# Fitting a minibinder to a strand and loop of a CHAP domain protein

An exposed β-strand offers backbone hydrogen bonds, but one rich in threonine gives a partner little hydrophobic surface to bury. This site, on a CHAP domain-containing protein from Bacteroidota, combined such a strand with two methionines, scattered charges and a glycine-containing loop. All structures and binding outcomes here were computed predictions, and none was measured.

Target sequence: MKRIIFITTLLIMSIFSLTSKGQTLPPLNQKIVDYVKTVIGKKVDRGECWDLANRALTDNKAEWDGEYKYGTLLNPKKDEILPGDIIQFEKVKVVFKVGNTTTTEMMPHHTAIVYRVIEAGTYELAHQNTGFSGRKVGLSEFNLNNMVKGKIYFYRPEYKK

Starting 63-residue minibinder: MVELLSREGDRSRYRFYFREDGRDIIVNVIFTRSPGAPSFRMTAPDASDAIFEEAEAWILANQ

Predicted starting complex, target first:
């Protein structure tokens, strides 16, 4: 990566060309992440949060119930959450503070795709129909430790068996 | 006590003005109305939980 800072200031086509070596996504997860990359900043279908998940799964031929069971339900105490996994939020409240400023966010029924795993319990999520993105796909950070109320469900997308 | 700052489709922005312990507390709210799944993002310096609950209750009651 000699002179990367110099060259990357001009043009970074691969923002972080060094990835965690030896870490490989399941193929369907990778296809979902690749799909999400193509739609950041764009409106998917009606612009609802569910539409993003529906289009990602459908276009990549995933097997699911067509409702809110997006694949195999994961146990976050046993299963590693991966980019391309899908999250359903039910009656979720998060609270976080930066300095003396508190932010509270409520998601009574919301769907997102894990775009990147920052660390265990902290994810960069892709979703639309949020307060910050409107009816366009946007990215935001979510930390499980900030959840004070509600339930979340993690799903591993699957191909037809 | 509350201002509607903007409305764009299903998204509304409010500003609430509270007085607590001699201080002015300002709560900024983004409310997204969605069938069956309304959502809130509320941000305020120095606000108590009670202030956030009051702002939420007002918005729900005035839809």

The binder's fourth strand and following loop lay along the target, with Phe40, Met42, Ala44 and Asp46 pairing backbones with target Met106, Thr104, Thr102 and Asn100, respectively. Binder Asp10, Arg11 and Ile30 met the target loop spanning Asn129 to Arg135. Each variant was made by mutating the incumbent, the best binder so far.

## Variant 1

The form with arginine 11 to lysine and threonine 43 to isoleucine was predicted to grip the target less tightly than the starting design. Arg11, on the second strand, had rested against target Gly131 and Gly134, while Thr43, on the fourth, had hydrogen-bonded to target Thr103. Isoleucine lacks the hydroxyl for such a bond, but the variant could not be placed reliably, leaving the cause open.

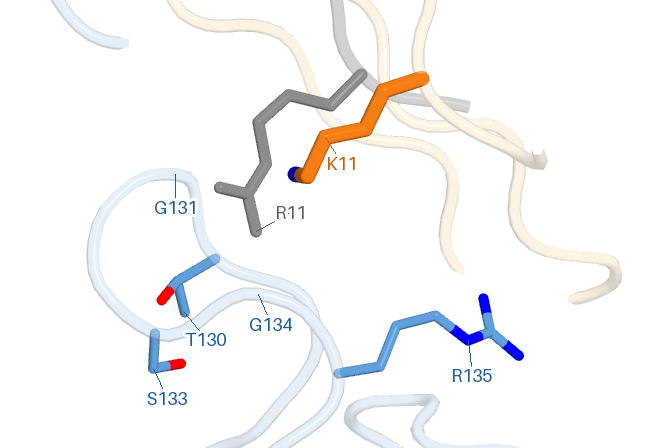
Arginine 11 to lysine, with the old side chain gray, the new one orange, and target residues including Gly131, Gly134 and Arg135 blue. Each close-up shows one of several predicted models, with close polar atoms joined by dashes; a bond that most other predictions lack is treated as absent in the text.

## Variant 2

Within the binder, changing threonine 32 to phenylalanine increased predicted affinity, and the mutation was kept. On the third strand, threonine had only grazed the target loop, whereas the ring lay against its Thr130 and Gly131. Glycine leaves the backbone exposed, which probably suited a flat aromatic face. Binder Ser34 also gained hydrogen bonds to target Glu48 and Asn129, and binder Glu56 a salt bridge to target Lys93.

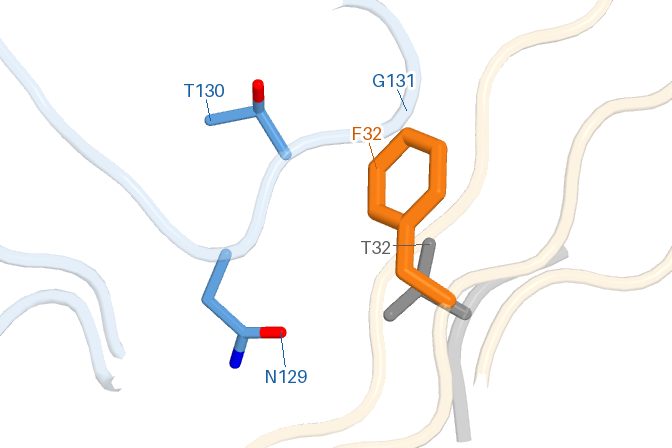
Threonine 32 to phenylalanine, beside target Asn129, Thr130 and Gly131.

## Variant 3

The binder bearing phenylalanine 40 to histidine and arginine 41 to lysine underperformed the incumbent in the predictions. On the pairing strand, Phe40 had covered target Met106, and Arg41 had contacted target Thr103 and formed a salt bridge with Glu105. A polar ring may suit methionine poorly, but no dependable pose emerged and neither mutation was isolated.

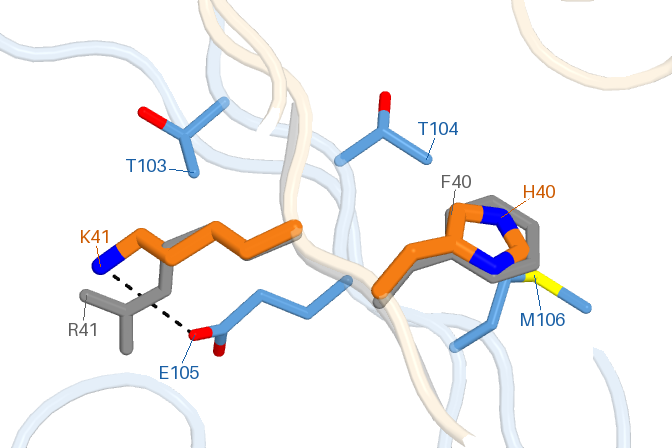
Phenylalanine 40 to histidine and arginine 41 to lysine, with target Thr103 through Met106.

## Variant 4

The form with phenylalanine 32 to leucine and phenylalanine 40 to tryptophan was modelled as gripping more tightly and became the incumbent. Leu32 touched target Asn129 and Thr130 rather than Thr130 and Gly131, and binder Ser34 lost its hydrogen bonds. Trp40 retained the backbone pairing and packing with target Met106. Its larger ring may have covered the methionine better, although the gain belonged to the pair.

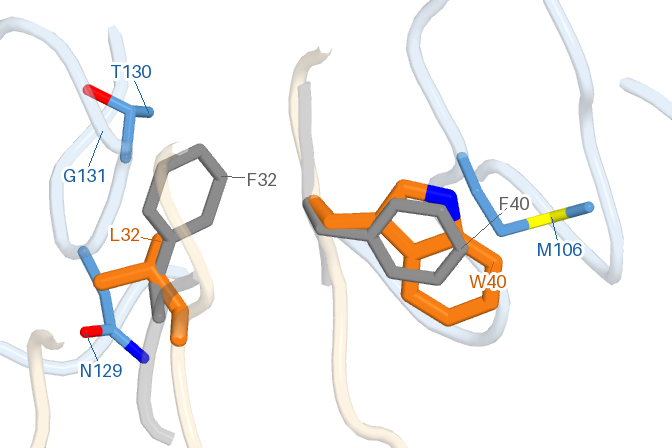
Phenylalanine 32 to leucine and phenylalanine 40 to tryptophan, with target Met106 and Asn129 through Gly131.

## Variant 5

Changing serine 39 to tryptophan raised the binder's computed affinity and was carried forward. Serine, on the fourth strand, had scarcely reached the target. The indole contacted Glu105 and Met107 on the target strand and Thr130 and Gly131 on its loop, plausibly filling the space between them. Binder Ser34 recovered its hydrogen bonds and Ala37 gained a backbone bond to target Asn129, while binder Arg41 stopped packing against target Glu105.

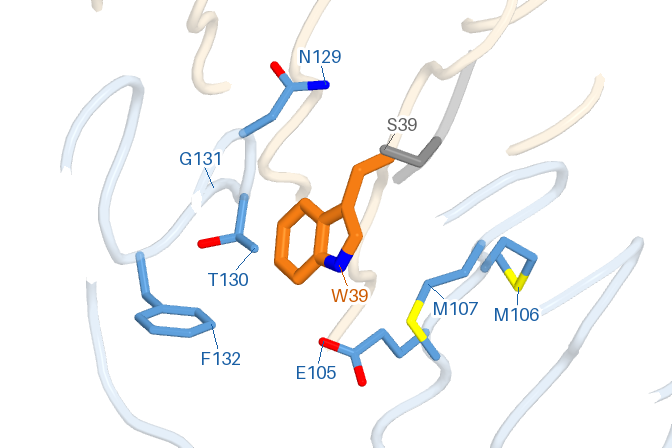
Serine 39 to tryptophan, among target Glu105, Met107, Thr130 and Gly131.

## Variant 6

The binder bearing arginine 11 to glutamine and alanine 37 to tyrosine was predicted to perform like the incumbent, which stayed. Gln11 lost arginine's hydrogen bond to target Gly131 and most of its contact there. Tyr37, in a loop, reached target Glu48, Cys49, Trp50 and His109 and hydrogen-bonded to Tyr68. Gain and loss may have cancelled, or both may have mattered little.

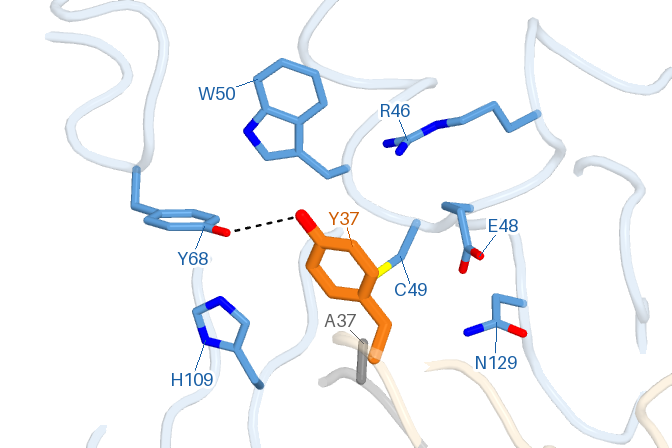
Alanine 37 to tyrosine, near target Glu48, Cys49, Trp50, Tyr68 and His109.

## Variant 7

The proline 45 to threonine form gripped about as tightly in the model and was not retained. At the end of the fourth strand, threonine turned proline's glancing contacts into packing against target Asn100 and a hydrogen bond to Thr101. Binder Asp46 lost its own packing against that asparagine, perhaps offsetting them.

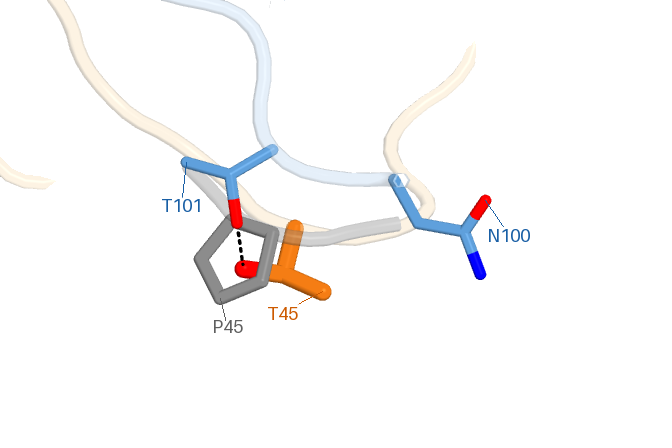
Proline 45 to threonine, beside target Asn100 and Thr101.

## Variant 8

The methionine 42 to isoleucine mutation left predicted affinity essentially unaltered, so methionine stayed. Both residues paired with target Thr104 through the backbone, an interaction that strand-favoring isoleucine could evidently preserve.

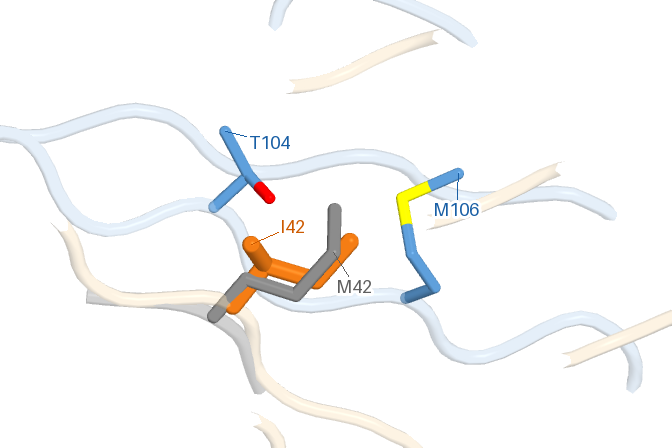
Methionine 42 to isoleucine, with target Thr104 and Met106.

## Variant 9

The binder bearing proline 45 to aspartate and phenylalanine 52 to glutamine fell short of the incumbent in predicted binding. Asp45 gained a hydrogen bond to target Thr101, and helix position 52 exchanged packing against target Thr102 and Thr104 for a hydrogen bond to the latter. Binder Met42 settled against target Thr104, but binder Thr43 and Asp46 lost hydrogen bonds to target Thr103 and Asn100. The new polar contacts possibly failed to repay these losses and the missing aromatic cover.

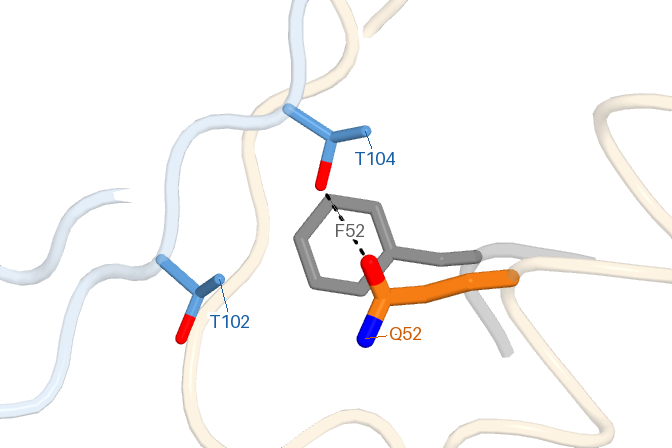
Phenylalanine 52 to glutamine, with target Thr102 and Thr104.

## Variant 10

The form with leucine 32 to phenylalanine, tryptophan 39 to arginine and methionine 42 to isoleucine had a weaker predicted grip. Arg39 formed a salt bridge with target Glu105, bonded to the Asn129 backbone and reached His110, but lacked tryptophan's contact with Gly131. Binder Ile30 also left that glycine, although Phe32 now touched it. Ile42 kept its backbone pairing and had been neutral alone, so suspicion fell on the other two mutations.

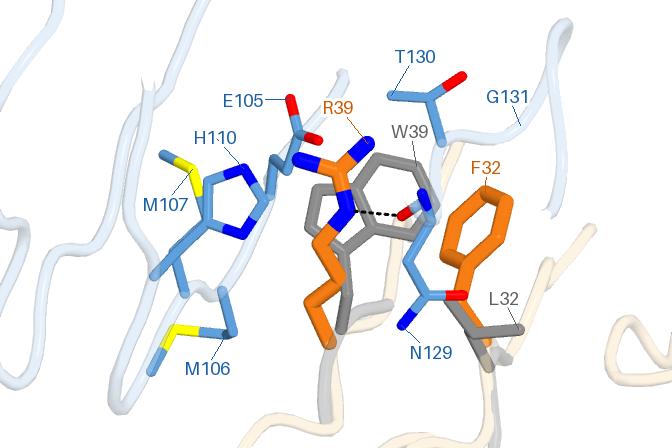
Tryptophan 39 to arginine and leucine 32 to phenylalanine, with target Glu105, Met107, His110 and Asn129 through Gly131.

## Variant 11

Changing alanine 44 to arginine and proline 45 to asparagine sharply decreased computed affinity. Arg44 kept the backbone pairing with target Thr102 and added packing there, while Asn45, like proline, made little contact. Neighboring Asp46 lost a hydrogen bond and packing with target Asn100. The strand's end may have been disturbed, though these contacts hardly explained so large a drop.

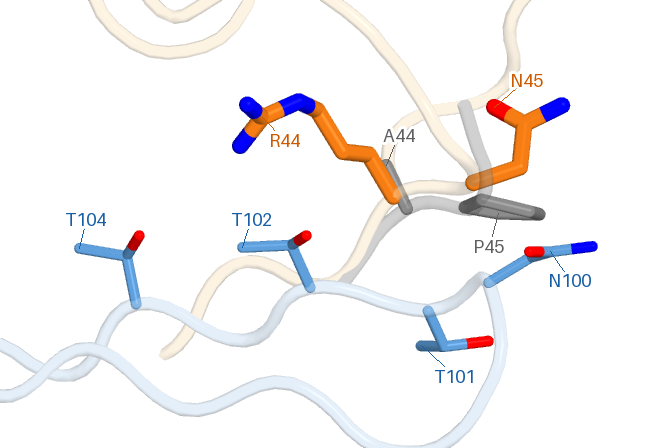
Alanine 44 to arginine and proline 45 to asparagine, along target Asn100, Thr101 and Thr102.

## Variant 12

The binder bearing tryptophan 40 to alanine was predicted to underperform the incumbent by a wide margin. Alanine still paired with and touched target Met106 but could not reach Pro108, which the indole had contacted. Binder Ile30 and Trp39 lost target Gly131 and Met107, respectively. Binder Met42 and Glu56 closed on target Met106, and Glu56 bridged to target Lys93, without compensating. The large ring probably supported the surrounding interface as well as its own contacts.

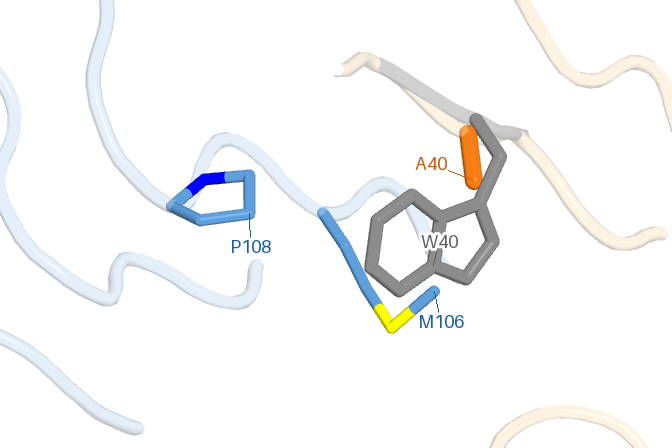
Tryptophan 40 to alanine, beside target Met106 and Pro108.

## Variant 13

The aspartate 46 to asparagine form was predicted to hold about as tightly, and the incumbent stood. This loop residue kept its backbone pairing, additional hydrogen bond and packing with target Asn100, suggesting that its negative charge was dispensable.

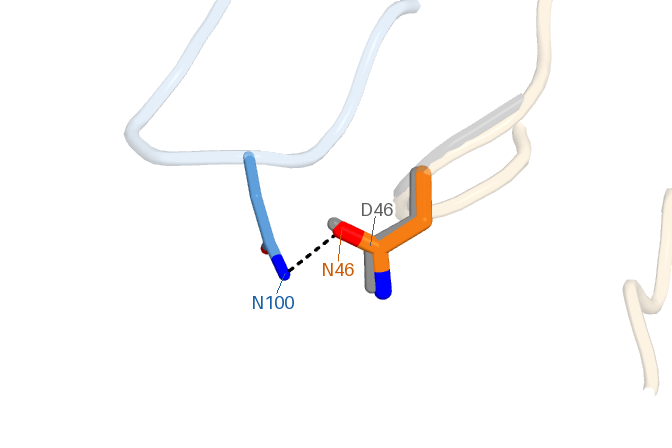
Aspartate 46 to asparagine, next to target Asn100.

## Variant 14

Together, arginine 11 to alanine, leucine 32 to phenylalanine and arginine 41 to glutamine increased predicted affinity, giving a new incumbent. Ala11 gave up contact with target Gly131, and Gln41 stayed against target Thr103 without the salt bridge to Glu105. Phe32 spread beyond leucine's footprint to target Gly131, Gly134 and Arg135. Shortening residue 11 may have freed the loop for the ring, but no mutation could be credited alone.

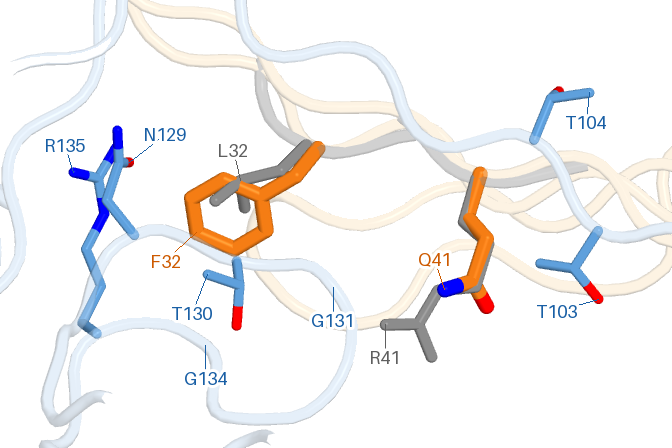
Leucine 32 to phenylalanine and arginine 41 to glutamine, with target Thr103, Asn129 through Gly131, Gly134 and Arg135.

## Variant 15

The binder bearing glutamate 56 to lysine underperformed the new incumbent in the model. The helix glutamate had only brushed target Met106, and lysine found no steady partner. Glu56 had paired with target Lys93 in some earlier variants, so charge repulsion was plausible, although binder Glu53 now formed a salt bridge there.

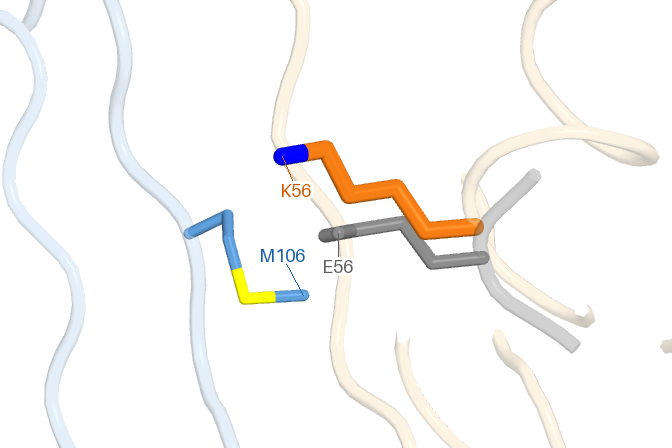
Glutamate 56 to lysine, near target Met106.

## Variant 16

The tryptophan 39 to glutamine form was predicted to grip far less tightly. Tryptophan had hydrogen-bonded to target Glu105 and lain against it, Thr130 and Gly131. Glutamine instead engaged target Met107, His110 and the Asn129 backbone. The pose shifted, with binder Phe32 and Arg33 losing contacts to target Arg135, and binder Ala37 its bond to target Asn129. The indole seemed to have held the binder against the loop.

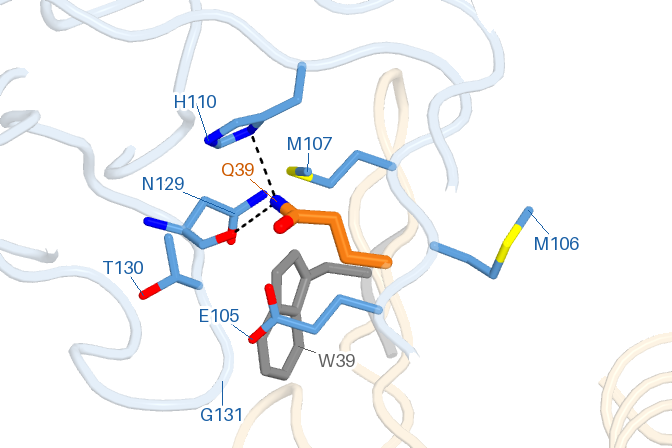
Tryptophan 39 to glutamine, among target Glu105, Met107, His110 and Asn129 through Gly131.

## Variant 17

Changing tryptophan 39 to arginine greatly reduced computed affinity. Arginine repeated its contacts from variant 10, bridging to target Glu105 but missing Gly131. Binder Ser34 lost its bond to target Asn129, while binder Asp10 gained packing against target Arg135. With the mutation isolated, a complementary charge appeared a poor substitute for a broad ring.

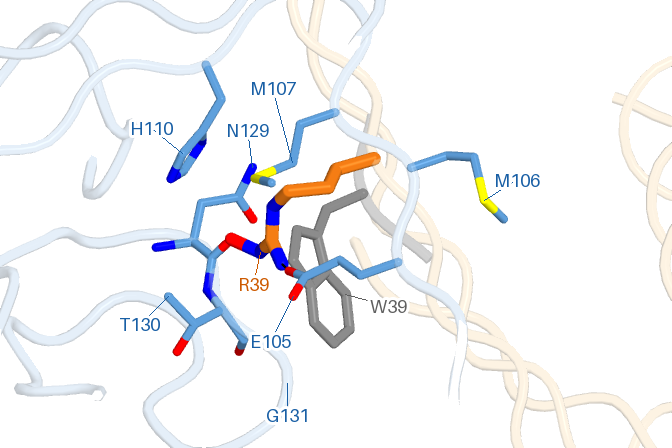
Tryptophan 39 to arginine, among target Glu105, Met107, His110 and Asn129 through Gly131.

## Variant 18

The binder bearing serine 34 to alanine, glutamine 41 to arginine and methionine 42 to asparagine fell far below the incumbent in predicted binding. Its placement was too uncertain to assign contacts. Alanine removed the hydroxyl available to target Glu48 and Asn129, and asparagine, a poor strand former, may have weakened pairing with target Thr104. Arg41, facing target Thr103, had been tolerated in earlier incumbents and seemed a less likely cause.

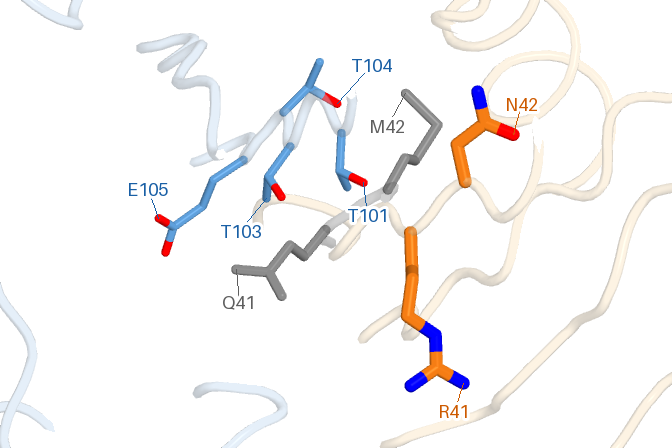
Glutamine 41 to arginine and methionine 42 to asparagine, laid onto the earlier design's pose beside target Thr103, Thr104 and Glu105.

## Variant 19

The aspartate 46 to histidine form had about the same predicted grip and was not adopted. Histidine preserved backbone pairing and packing with target Asn100 but lost the additional hydrogen bond, which apparently contributed little.

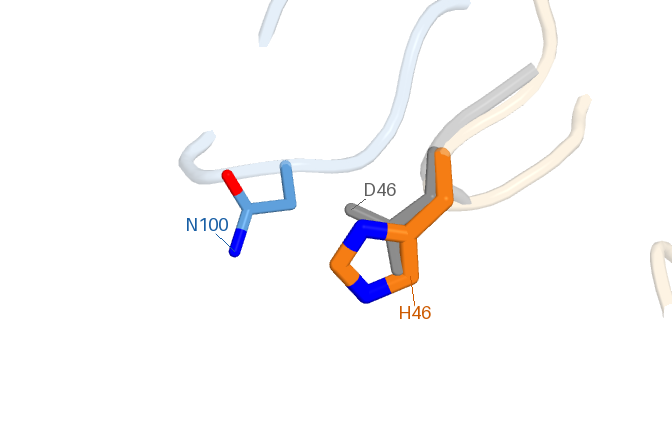
Aspartate 46 to histidine, next to target Asn100.

## The resulting design and the target's preferences

Variant 14 was the best overall, with predicted binding far better than the start. It carried arginine 11 to alanine, threonine 32 to phenylalanine, serine 39 to tryptophan, phenylalanine 40 to tryptophan and arginine 41 to glutamine.

Final sequence: MVELLSREGDASRYRFYFREDGRDIIVNVIFFRSPGAPWWQMTAPDASDAIFEEAEAWILANQ

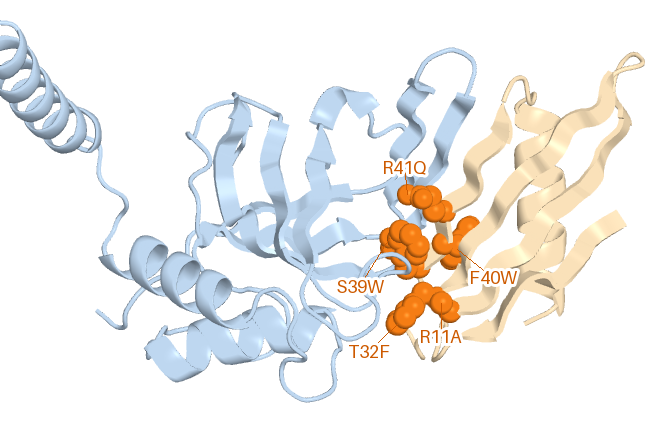
The whole final complex, with the target pale blue, the binder pale orange and side chains that differ from the start as orange spheres.

The predictions favored a paired strand reinforced by large aromatic side chains. Binder positions 40, 42, 44 and 46 supplied the backbone bonds. Tryptophan at 39 spanned the target's strand and loop, and tryptophan at 40 covered target Met106 and Pro108. Position 32 favored a hydrophobic group against the loop, with phenylalanine reaching furthest in the design carrying Ala11. Binder Ser34 and Thr43 added hydrogen bonds and Phe52 covered target threonines, though none of these was tested alone.

The models tolerated isoleucine at binder position 42, threonine at 45, and asparagine or histidine at 46. They disfavored glutamine or arginine at 39, alanine at 40 and lysine at 56, along with combinations that put polar residues at 40, 42, 44 or 52. Above all, they argued against trading aromatic packing for an extra hydrogen bond or salt bridge.